# A nanobody against a DUF4189 domain protein

The target was a DUF4189 domain-containing protein from Amycolatopsis taiwanensis, and the binder a 119-residue nanobody. All structures and binding outcomes here were predicted by computation, and none came from an assay.

Target: MAYSMSMDAVSASVRPRLESAEMAAINSCRSTGMNNPQYQGDCQGAVWVNNGYAAVAVHRQDNAVTAWGGGWGSSADRASQEAINRCENQGMGSCLIRENWEINPGPGAIGGSWGG

Starting design: QVQLVESGGGLVQAGGSLRLSCAASGSISSIINMGWYRQAPGKQRELVATISSTGGPVYADSVKGRFTISRDNAKNTVYLQMNSLKPEDTAVYYCRHMILEDGDLIPYWGQGTQVTVSS

Predicted complex (target, then binder):
């Protein structure tokens, strides 16, 4: 999963290898930016998961995103809580879930947060 | 292409109930996640509820205990049961299906249905 704060854009890709999934998600995010004059070239990896859930949370002020966080977990609630916690740790205020997804949910969820 | 059609919106008095439906049609691959978002005038679109392919829901704090999301995978349809409605729930409600296409998760959006809650 990749995120751009300047566009408030989330992109996700599923690939057999983590590096391919990250690059595909970032490239998808960048493609969205090709026609968006607000895009500031800030597409980056947000969160990855295998056999689990992923989420992105944001803080908004005056319709602009001022903080974000990515989270993952073995349930949608755990992914959401981590995303909110990472977002709120930036000190801008209360964060809300922007988006969440699952990737082949099952036993042995693994993941990592790249940003936020 | 995939097309999403919302129905069930309208005008209701505070404390009332509505049930929203959203059906997907077209060339549909694997629907991973379904959800409802809403946008009040002058505000950004916000997540209301999502439901995973295995039936795990996520709710915004503002609707927990009042709204219930469900899905019918055979009909590619998501539902939102809205109880104890408040004027603050007034918004255009959009359904969204997250569909896996060639290794990418693609969001598809409906056109929106107006929900108006009068005091």
């Amino acid at each position: 999963m990749a995120y751009s704060m300047s566009m408030d854009a989330v992109s996700a890709s599923v690939r057999p290898r983590l590096e391919s999934a990250e690059m595909a998600a970032i490239n998808s995010c960048r493609s969205t930016g090709m026609n968006n004059p607000q895009y500031q070239g800030d597409c980056q990896g947000a969160v990855w998961v295998n056999n689990g859930y992923a989420a992105v949370a944001v803080h908004r002020q005056d319709n602009a995103v001022t903080a974000w966080g990515g989270g993952w977990g073995s349930s949608a609630d755990r992914a959401s809580q981590e995303a909110i916690n990472r977002c709120e740790n930036q000190g801008m205020g209360s964060c809300l879930i922007r988006e969440n997804w699952e990737i082949n949910p099952g036993p042995g969820a693994i993941g990592g947060s790249w940003g936020g | 292409q995939v097309q999403l059609v919302e129905s069930g919106g309208g005008l209701v008095q505070a404390g009332g109930s509505l049930r929203l439906s959203c059906a997907a049609s077209g060339s549909i691959s694997s629907i991973i996640n379904m959800g409802w978002y809403r946008q009040a005038p002058g505000k950004q679109r916000e997540l209301v509820a999502t439901i995973s392919s295995t039936g795990g829901p996520v709710y915004a704090d503002s609707v927990k205990g009042r709204f219930t999301i469900s899905r019918d995978n055979a009909k590619n349809t998501v539902y939102l049961q809205m109880n104890s409605l408040k004027p603050e729930d007034t918004a255009v409600y959009y359904c969204r299906h997250m569909i896996l296409e060639d290794g990418d998760l693609i969001p598809y959006w409906g056109q929106g249905t107006q929900v108006t809650v009068s005091s």

Numbering runs sequentially along each chain, and residues are the binder's unless assigned to the target.

The starting nanobody sat mainly on the target's strands. CDR3 paired its backbone with target Ala12 and Val14 and formed salt bridges to target Arg15 and Glu99. CDR1 and CDR2 gathered around target Asn100, Trp101 and Glu102, with CDR2 extending to target Tyr53 and Ala76. The framework reached target Arg60, Asn63 and Glu99. Each design was made from, and compared with, the best so far: the incumbent.

## Design 1: T50I

Thr50 in CDR2 hydrogen-bonded to target Asn100. Given T50I, the binder was predicted to bind about as before, and the substitution was not kept. Ile50 rested against target Glu99 and Asn100, so packing may have offset the lost bond.

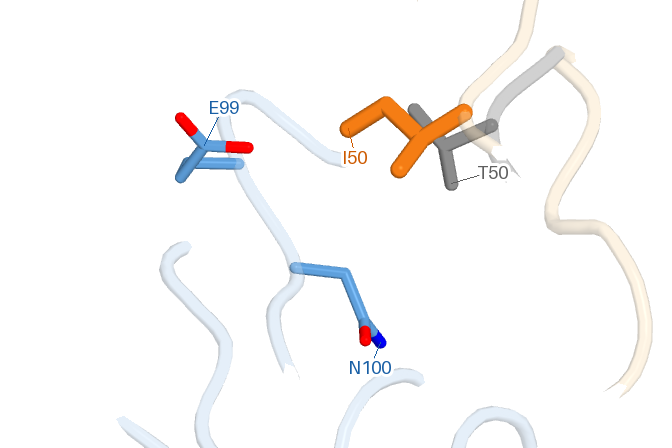
T50I beside target Glu99 and Asn100, with the old side chain gray, the new one orange and target residues blue. Each close-up shows one of several predicted models, with close polar atoms joined by dashes; the text goes by what most predictions agree on, which may be fewer bonds.

## Design 2: V58L+L105M

Val58 in CDR2 touched target Ala76, while Leu105 in CDR3 paired backbones with target Ala12 and lay against target Ala12 and Trp101. Next to the incumbent, V58L+L105M was predicted to bind better, and replaced it. Met105 preserved leucine's contacts and Leu58 added target Asn100, although Thr54 lost its bond to target Tyr53. Either longer side chain may have improved the fit.

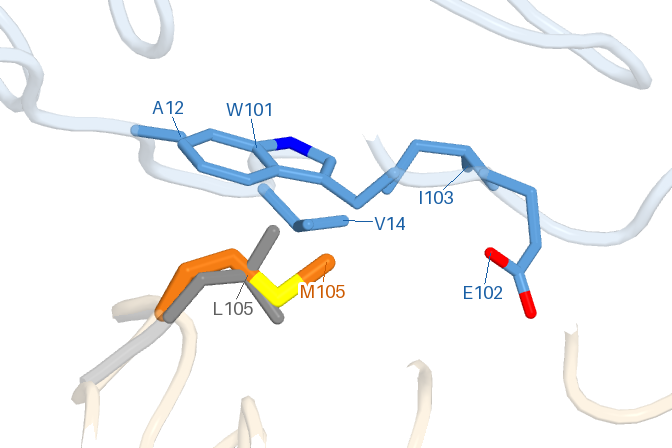
L105M among target Ala12, Val14 and Trp101.

## Design 3: S52H

Ser52 in CDR2 hydrogen-bonded to target Tyr53 and touched target Glu102. With S52H built in, the nanobody was a looser predicted partner, and the substitution was dropped. No reliable binding mode emerged; the ring was perhaps too large for serine's space.

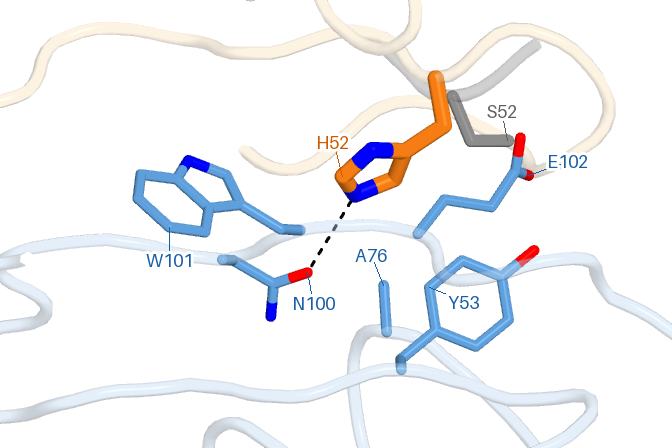
S52H near target Tyr53 and Glu102.

## Design 4: I32L+G103N

Ile32 in CDR1 leaned on target Glu102, and the backbone of Gly103 in CDR3 bonded to target Val14 and Arg15. Predicted binding for I32L+G103N was weaker than for the incumbent, which stayed. Asn103 kept the backbone bonds, but Leu32 only grazed target Glu102, and Asn33 and Met98 left target Trp101. Either substitution could have shifted the loops.

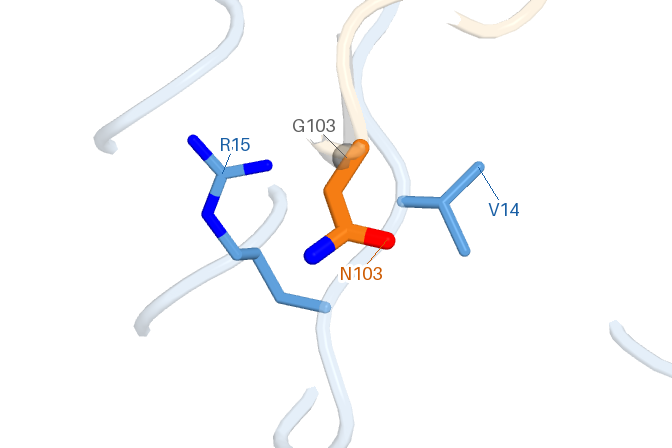
G103N beside target Val14 and Arg15.

## Design 5: D104G+M105P

In CDR3, Asp104 bonded to target Ser13 and formed the salt bridge to target Arg15, while Met105 held target Ala12 and Trp101. D104G+M105P amounted to a large predicted loss and was discarded. The complex could not be modelled with confidence. Glycine lacks the charge and proline the backbone NH, so both plausibly undermined the strand pairing.

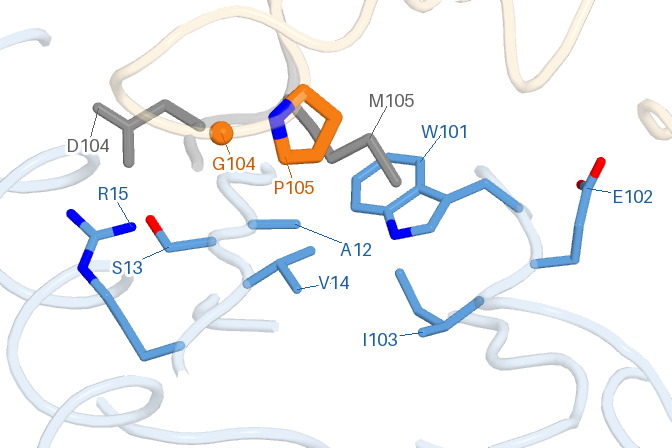
D104G+M105P laid onto the earlier pose, by target Ala12, Ser13, Arg15 and Trp101.

## Design 6: S52R+R96H

Ser52 adjoined target Tyr53 and Glu102, and Arg96 in CDR3 paired with target Glu99. Given S52R+R96H, the binder was expected to bind far worse, and the incumbent stood. Its placement was uncertain. Arginine may have crowded position 52, and a mostly neutral histidine would replace the salt bridge poorly.

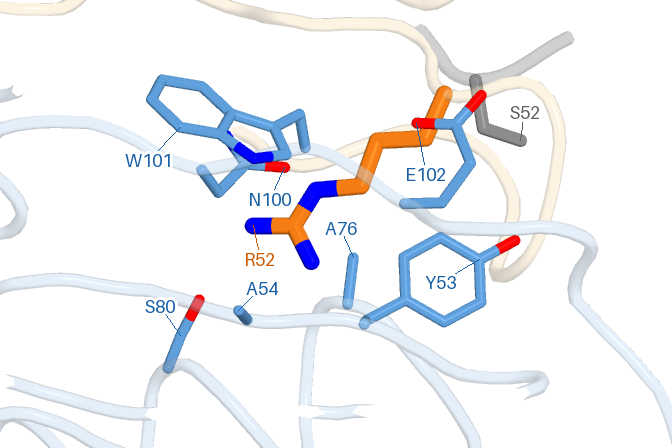
S52R laid onto the earlier pose, near target Tyr53 and Glu102.

## Design 7: R96L+G103S

R96L+G103S altered the partner of target Glu99 and the glycine bonded to target Val14 and Arg15. Beside the incumbent, the variant bound far worse in the prediction and was set aside. No dependable geometry resulted. Leucine cannot form a salt bridge, a likely cost, though serine may also have strained the loop.

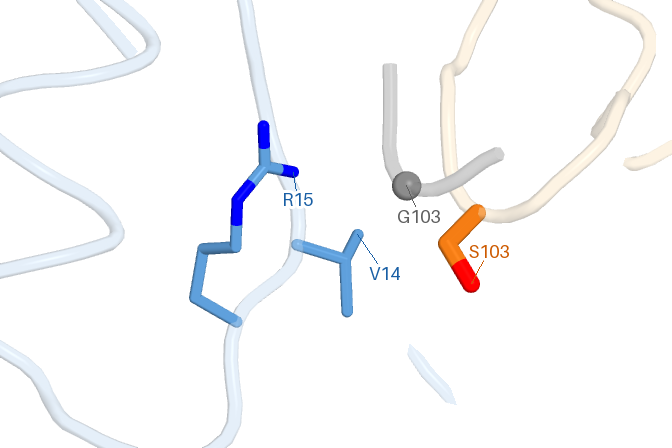
G103S laid onto the earlier pose, beside target Val14 and Arg15.

## Design 8: L58K+L100M

Leu58 contacted target Ala76 and Asn100, and Leu100 in CDR3 covered target Val14. With L58K+L100M introduced, the target was predicted to have a far looser partner, and neither substitution survived. The new contacts were unresolved. Partly burying lysine's charge could have been costly, but methionine's share was unknown.

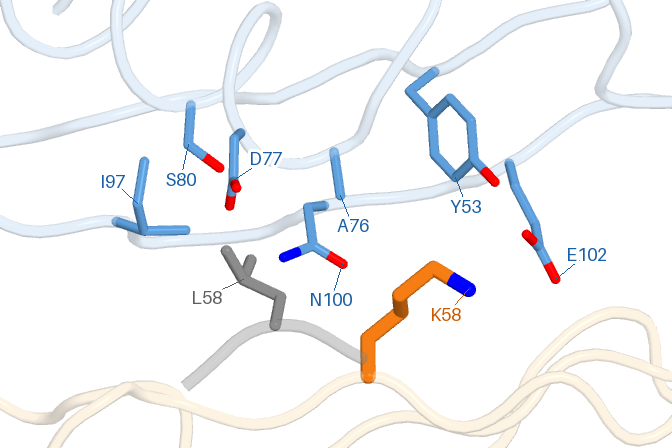
L58K near target Ala76, Asp77 and Asn100.

## Design 9: G56D

Gly56 in CDR2 had no lasting contact with the target. Computed binding for G56D was stronger, making it the incumbent. Asp56 lay against target Tyr53 and hydrogen-bonded both to it and to the backbone of target Ala76. Thr54 regained target Tyr53, while Asn33 lost its bond to target Glu102. The carboxylate probably anchored CDR2 by accepting hydrogen bonds beyond glycine's reach.

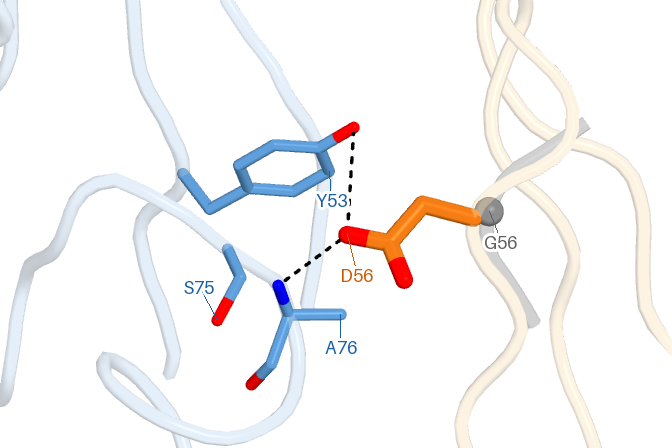
G56D beside target Tyr53, Ser75 and Ala76.

## Design 10: N33D+L100K

Asn33 in CDR1 rested on target Trp101, and Leu100 on target Val14. N33D+L100K registered as a heavy loss for predicted binding and was rejected. No trustworthy complex was obtained. Both substitutions put charge at nonpolar contacts, where shedding water was probably expensive.

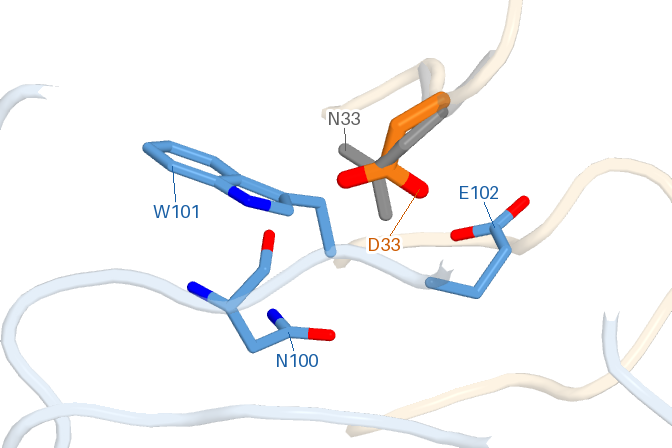
N33D laid onto the earlier pose, by target Asn100, Trp101 and Glu102.

## Design 11: N33D+D104T

Asn33 touched target Trp101, and Asp104 engaged target Ser13 and Arg15. Given N33D+D104T, the binder was predicted to bind much more weakly, and the pair was dropped. Its orientation remained in doubt. Asp33 may have been repelled by target Glu102, while threonine could not sustain the salt bridge.

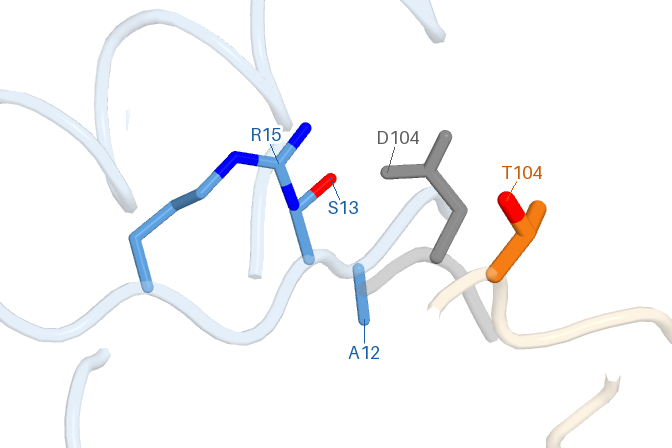
D104T laid onto the earlier pose, near target Ser13 and Arg15.

## Design 12: I32K

Ile32 lay against target Glu102. Compared with the incumbent, I32K was modelled to bind about equally well and was not adopted. Lys32 made the same contact without a salt bridge, suggesting that its charge added little.

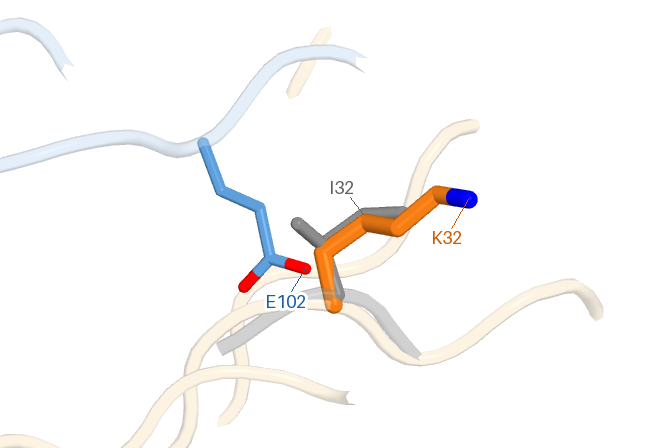
I32K beside target Glu102.

## Design 13: S52L

Ser52 bonded to target Tyr53 and abutted target Glu102. Engineering in S52L gave a looser predicted partner, so serine stayed. Leu52 touched target Tyr53, Asn100, Trp101 and Glu102, but Thr54 lost its bond to target Tyr53 and Asp56 its bond to target Ala76. Bulk apparently displaced these neighbours, consistent with the histidine and arginine variants.

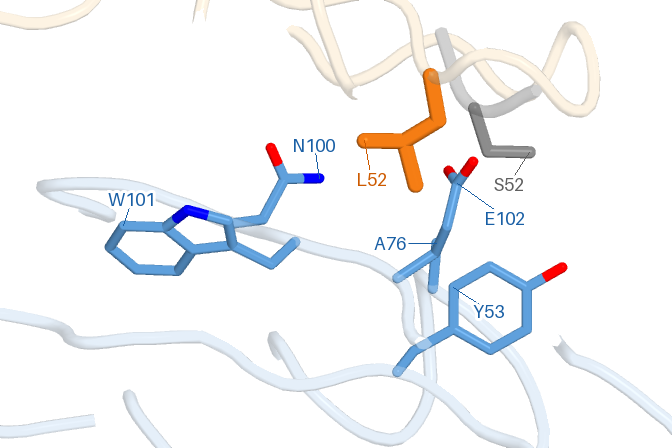
S52L among target Tyr53, Asn100, Trp101 and Glu102.

## Design 14: L58Q+G103I

Leu58 nestled against target Ala76, Ser80 and Asn100, and Gly103 bonded to target Val14 and Arg15. Modelled binding for L58Q+G103I fell far below that of the incumbent, which remained. No clear arrangement was found. Polar glutamine may have packed poorly, and branched isoleucine may have resisted the backbone shape that glycine allowed.

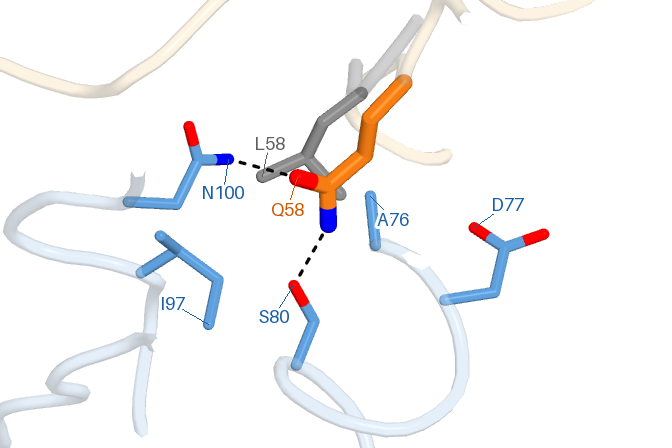
L58Q near target Ala76, Ser80 and Asn100.

## Design 15: N33D+D56Y

Asn33 met target Trp101, and Asp56 linked target Tyr53 and Ala76. N33D+D56Y counted as a large predicted loss and was abandoned. The interface could not be placed reliably. Tyrosine removed the anchoring carboxylate, but every design carrying N33D fared badly, so the cause remained ambiguous.

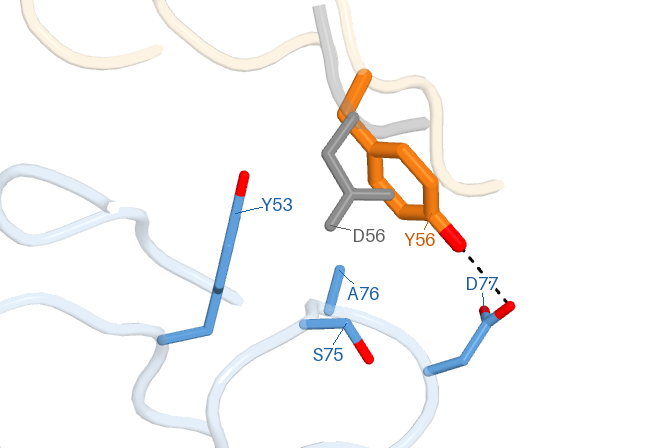
D56Y near target Tyr53, Ser75 and Ala76.

## Design 16: I32K+M98V

Ile32 touched target Glu102, and Met98 in CDR3 touched target Trp101. Given I32K+M98V, the binder was predicted to bind better and became the incumbent. Both contacts persisted, and Asn33 gained backbone-mediated bonds with target Glu102, while Thr50 lost its bond to target Asn100. Since I32K alone had changed little, compact valine probably let the loops settle, alone or together with lysine.

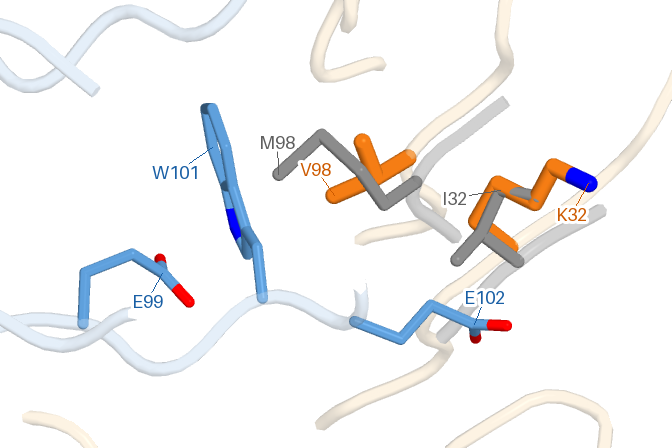
I32K+M98V by target Glu99, Trp101 and Glu102.

## Design 17: R96E

Arg96 formed the salt bridge to target Glu99. Against the incumbent, R96E was computed to bind worse and was not retained. Glu96 sat close to target Glu99, so repulsion presumably replaced attraction.

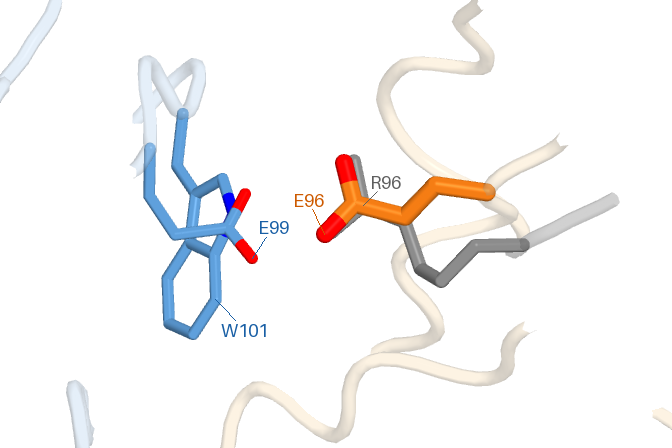
R96E near target Glu99 and Trp101.

## Design 18: S53L+M105T

Ser53 in CDR2 bonded to target Glu102 through both backbone and side chain, and Met105 contacted target Ala12 and Trp101. With S53L+M105T installed, the nanobody was a far looser predicted partner, and both were discarded. No convincing pose emerged. Leucine lacked serine's hydroxyl, and threonine was perhaps too short to pack as methionine had.

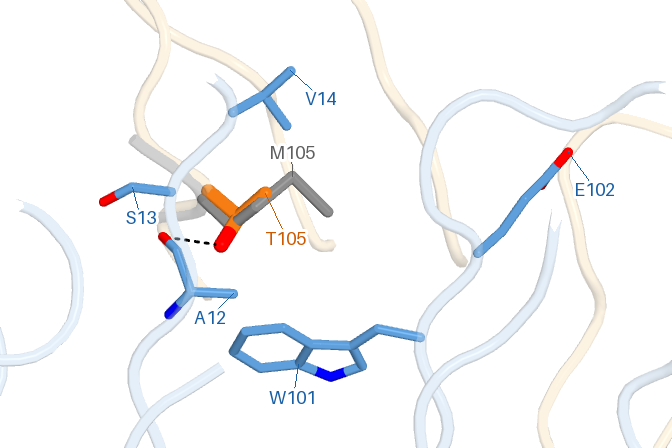
M105T near target Ala12 and Trp101.

## Design 19: D104E

Asp104 held target Ser13 and Arg15. Predicted binding for D104E roughly matched that of the incumbent, which stayed. Glu104 kept the hydrogen bond and salt bridge, suggesting that charge mattered more than length.

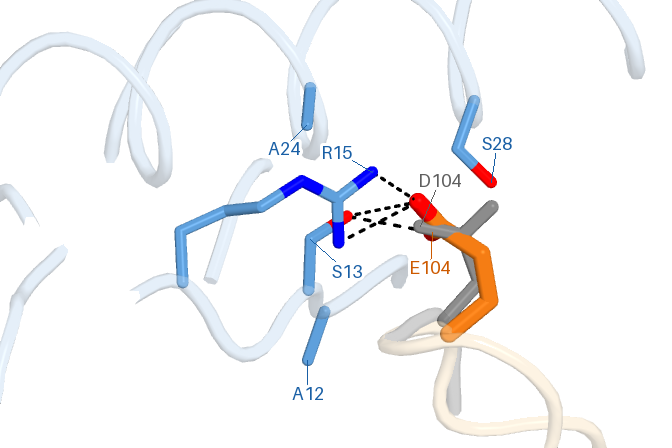
D104E beside target Ser13 and Arg15.

## What the target favored

Design 16 was the best overall, carrying I32K+G56D+V58L+M98V+L105M. It was predicted to bind far better than the start, through a confidently modelled interface.

Final design: QVQLVESGGGLVQAGGSLRLSCAASGSISSIKNMGWYRQAPGKQRELVATISSTGDPLYADSVKGRFTISRDNAKNTVYLQMNSLKPEDTAVYYCRHVILEDGDMIPYWGQGTQVTVSS

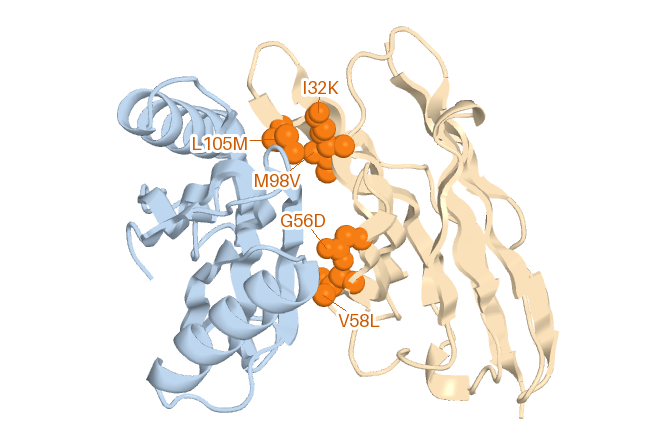
The final complex, with the target pale blue, the binder pale orange and side chains that differ from the start as orange spheres.

The predictions favored a CDR3 that paired backbones with target Ala12 and Val14 through Met105 and Gly103, flanked by complementary charges: Arg96 for target Glu99, and aspartate or glutamate at 104 for target Arg15. Nonpolar side chains suited positions 98 and 105 against target Trp101, position 100 against target Val14, and position 58 by target Ala76. Around target Tyr53 and Glu102, small polar residues were preferred, namely Asn33, Ser52, Ser53 and Asp56. Positions 32 and 50 tolerated some change.

The predictions most directly disfavored bulk at 52 and a negative charge at 96. Aspartate at 33, polar residues at 58, lysine at 100, proline or threonine at 105, loss of the acid at 104, and replacements for Ser53 or Gly103 also looked unfavorable, though each was tried only alongside another substitution.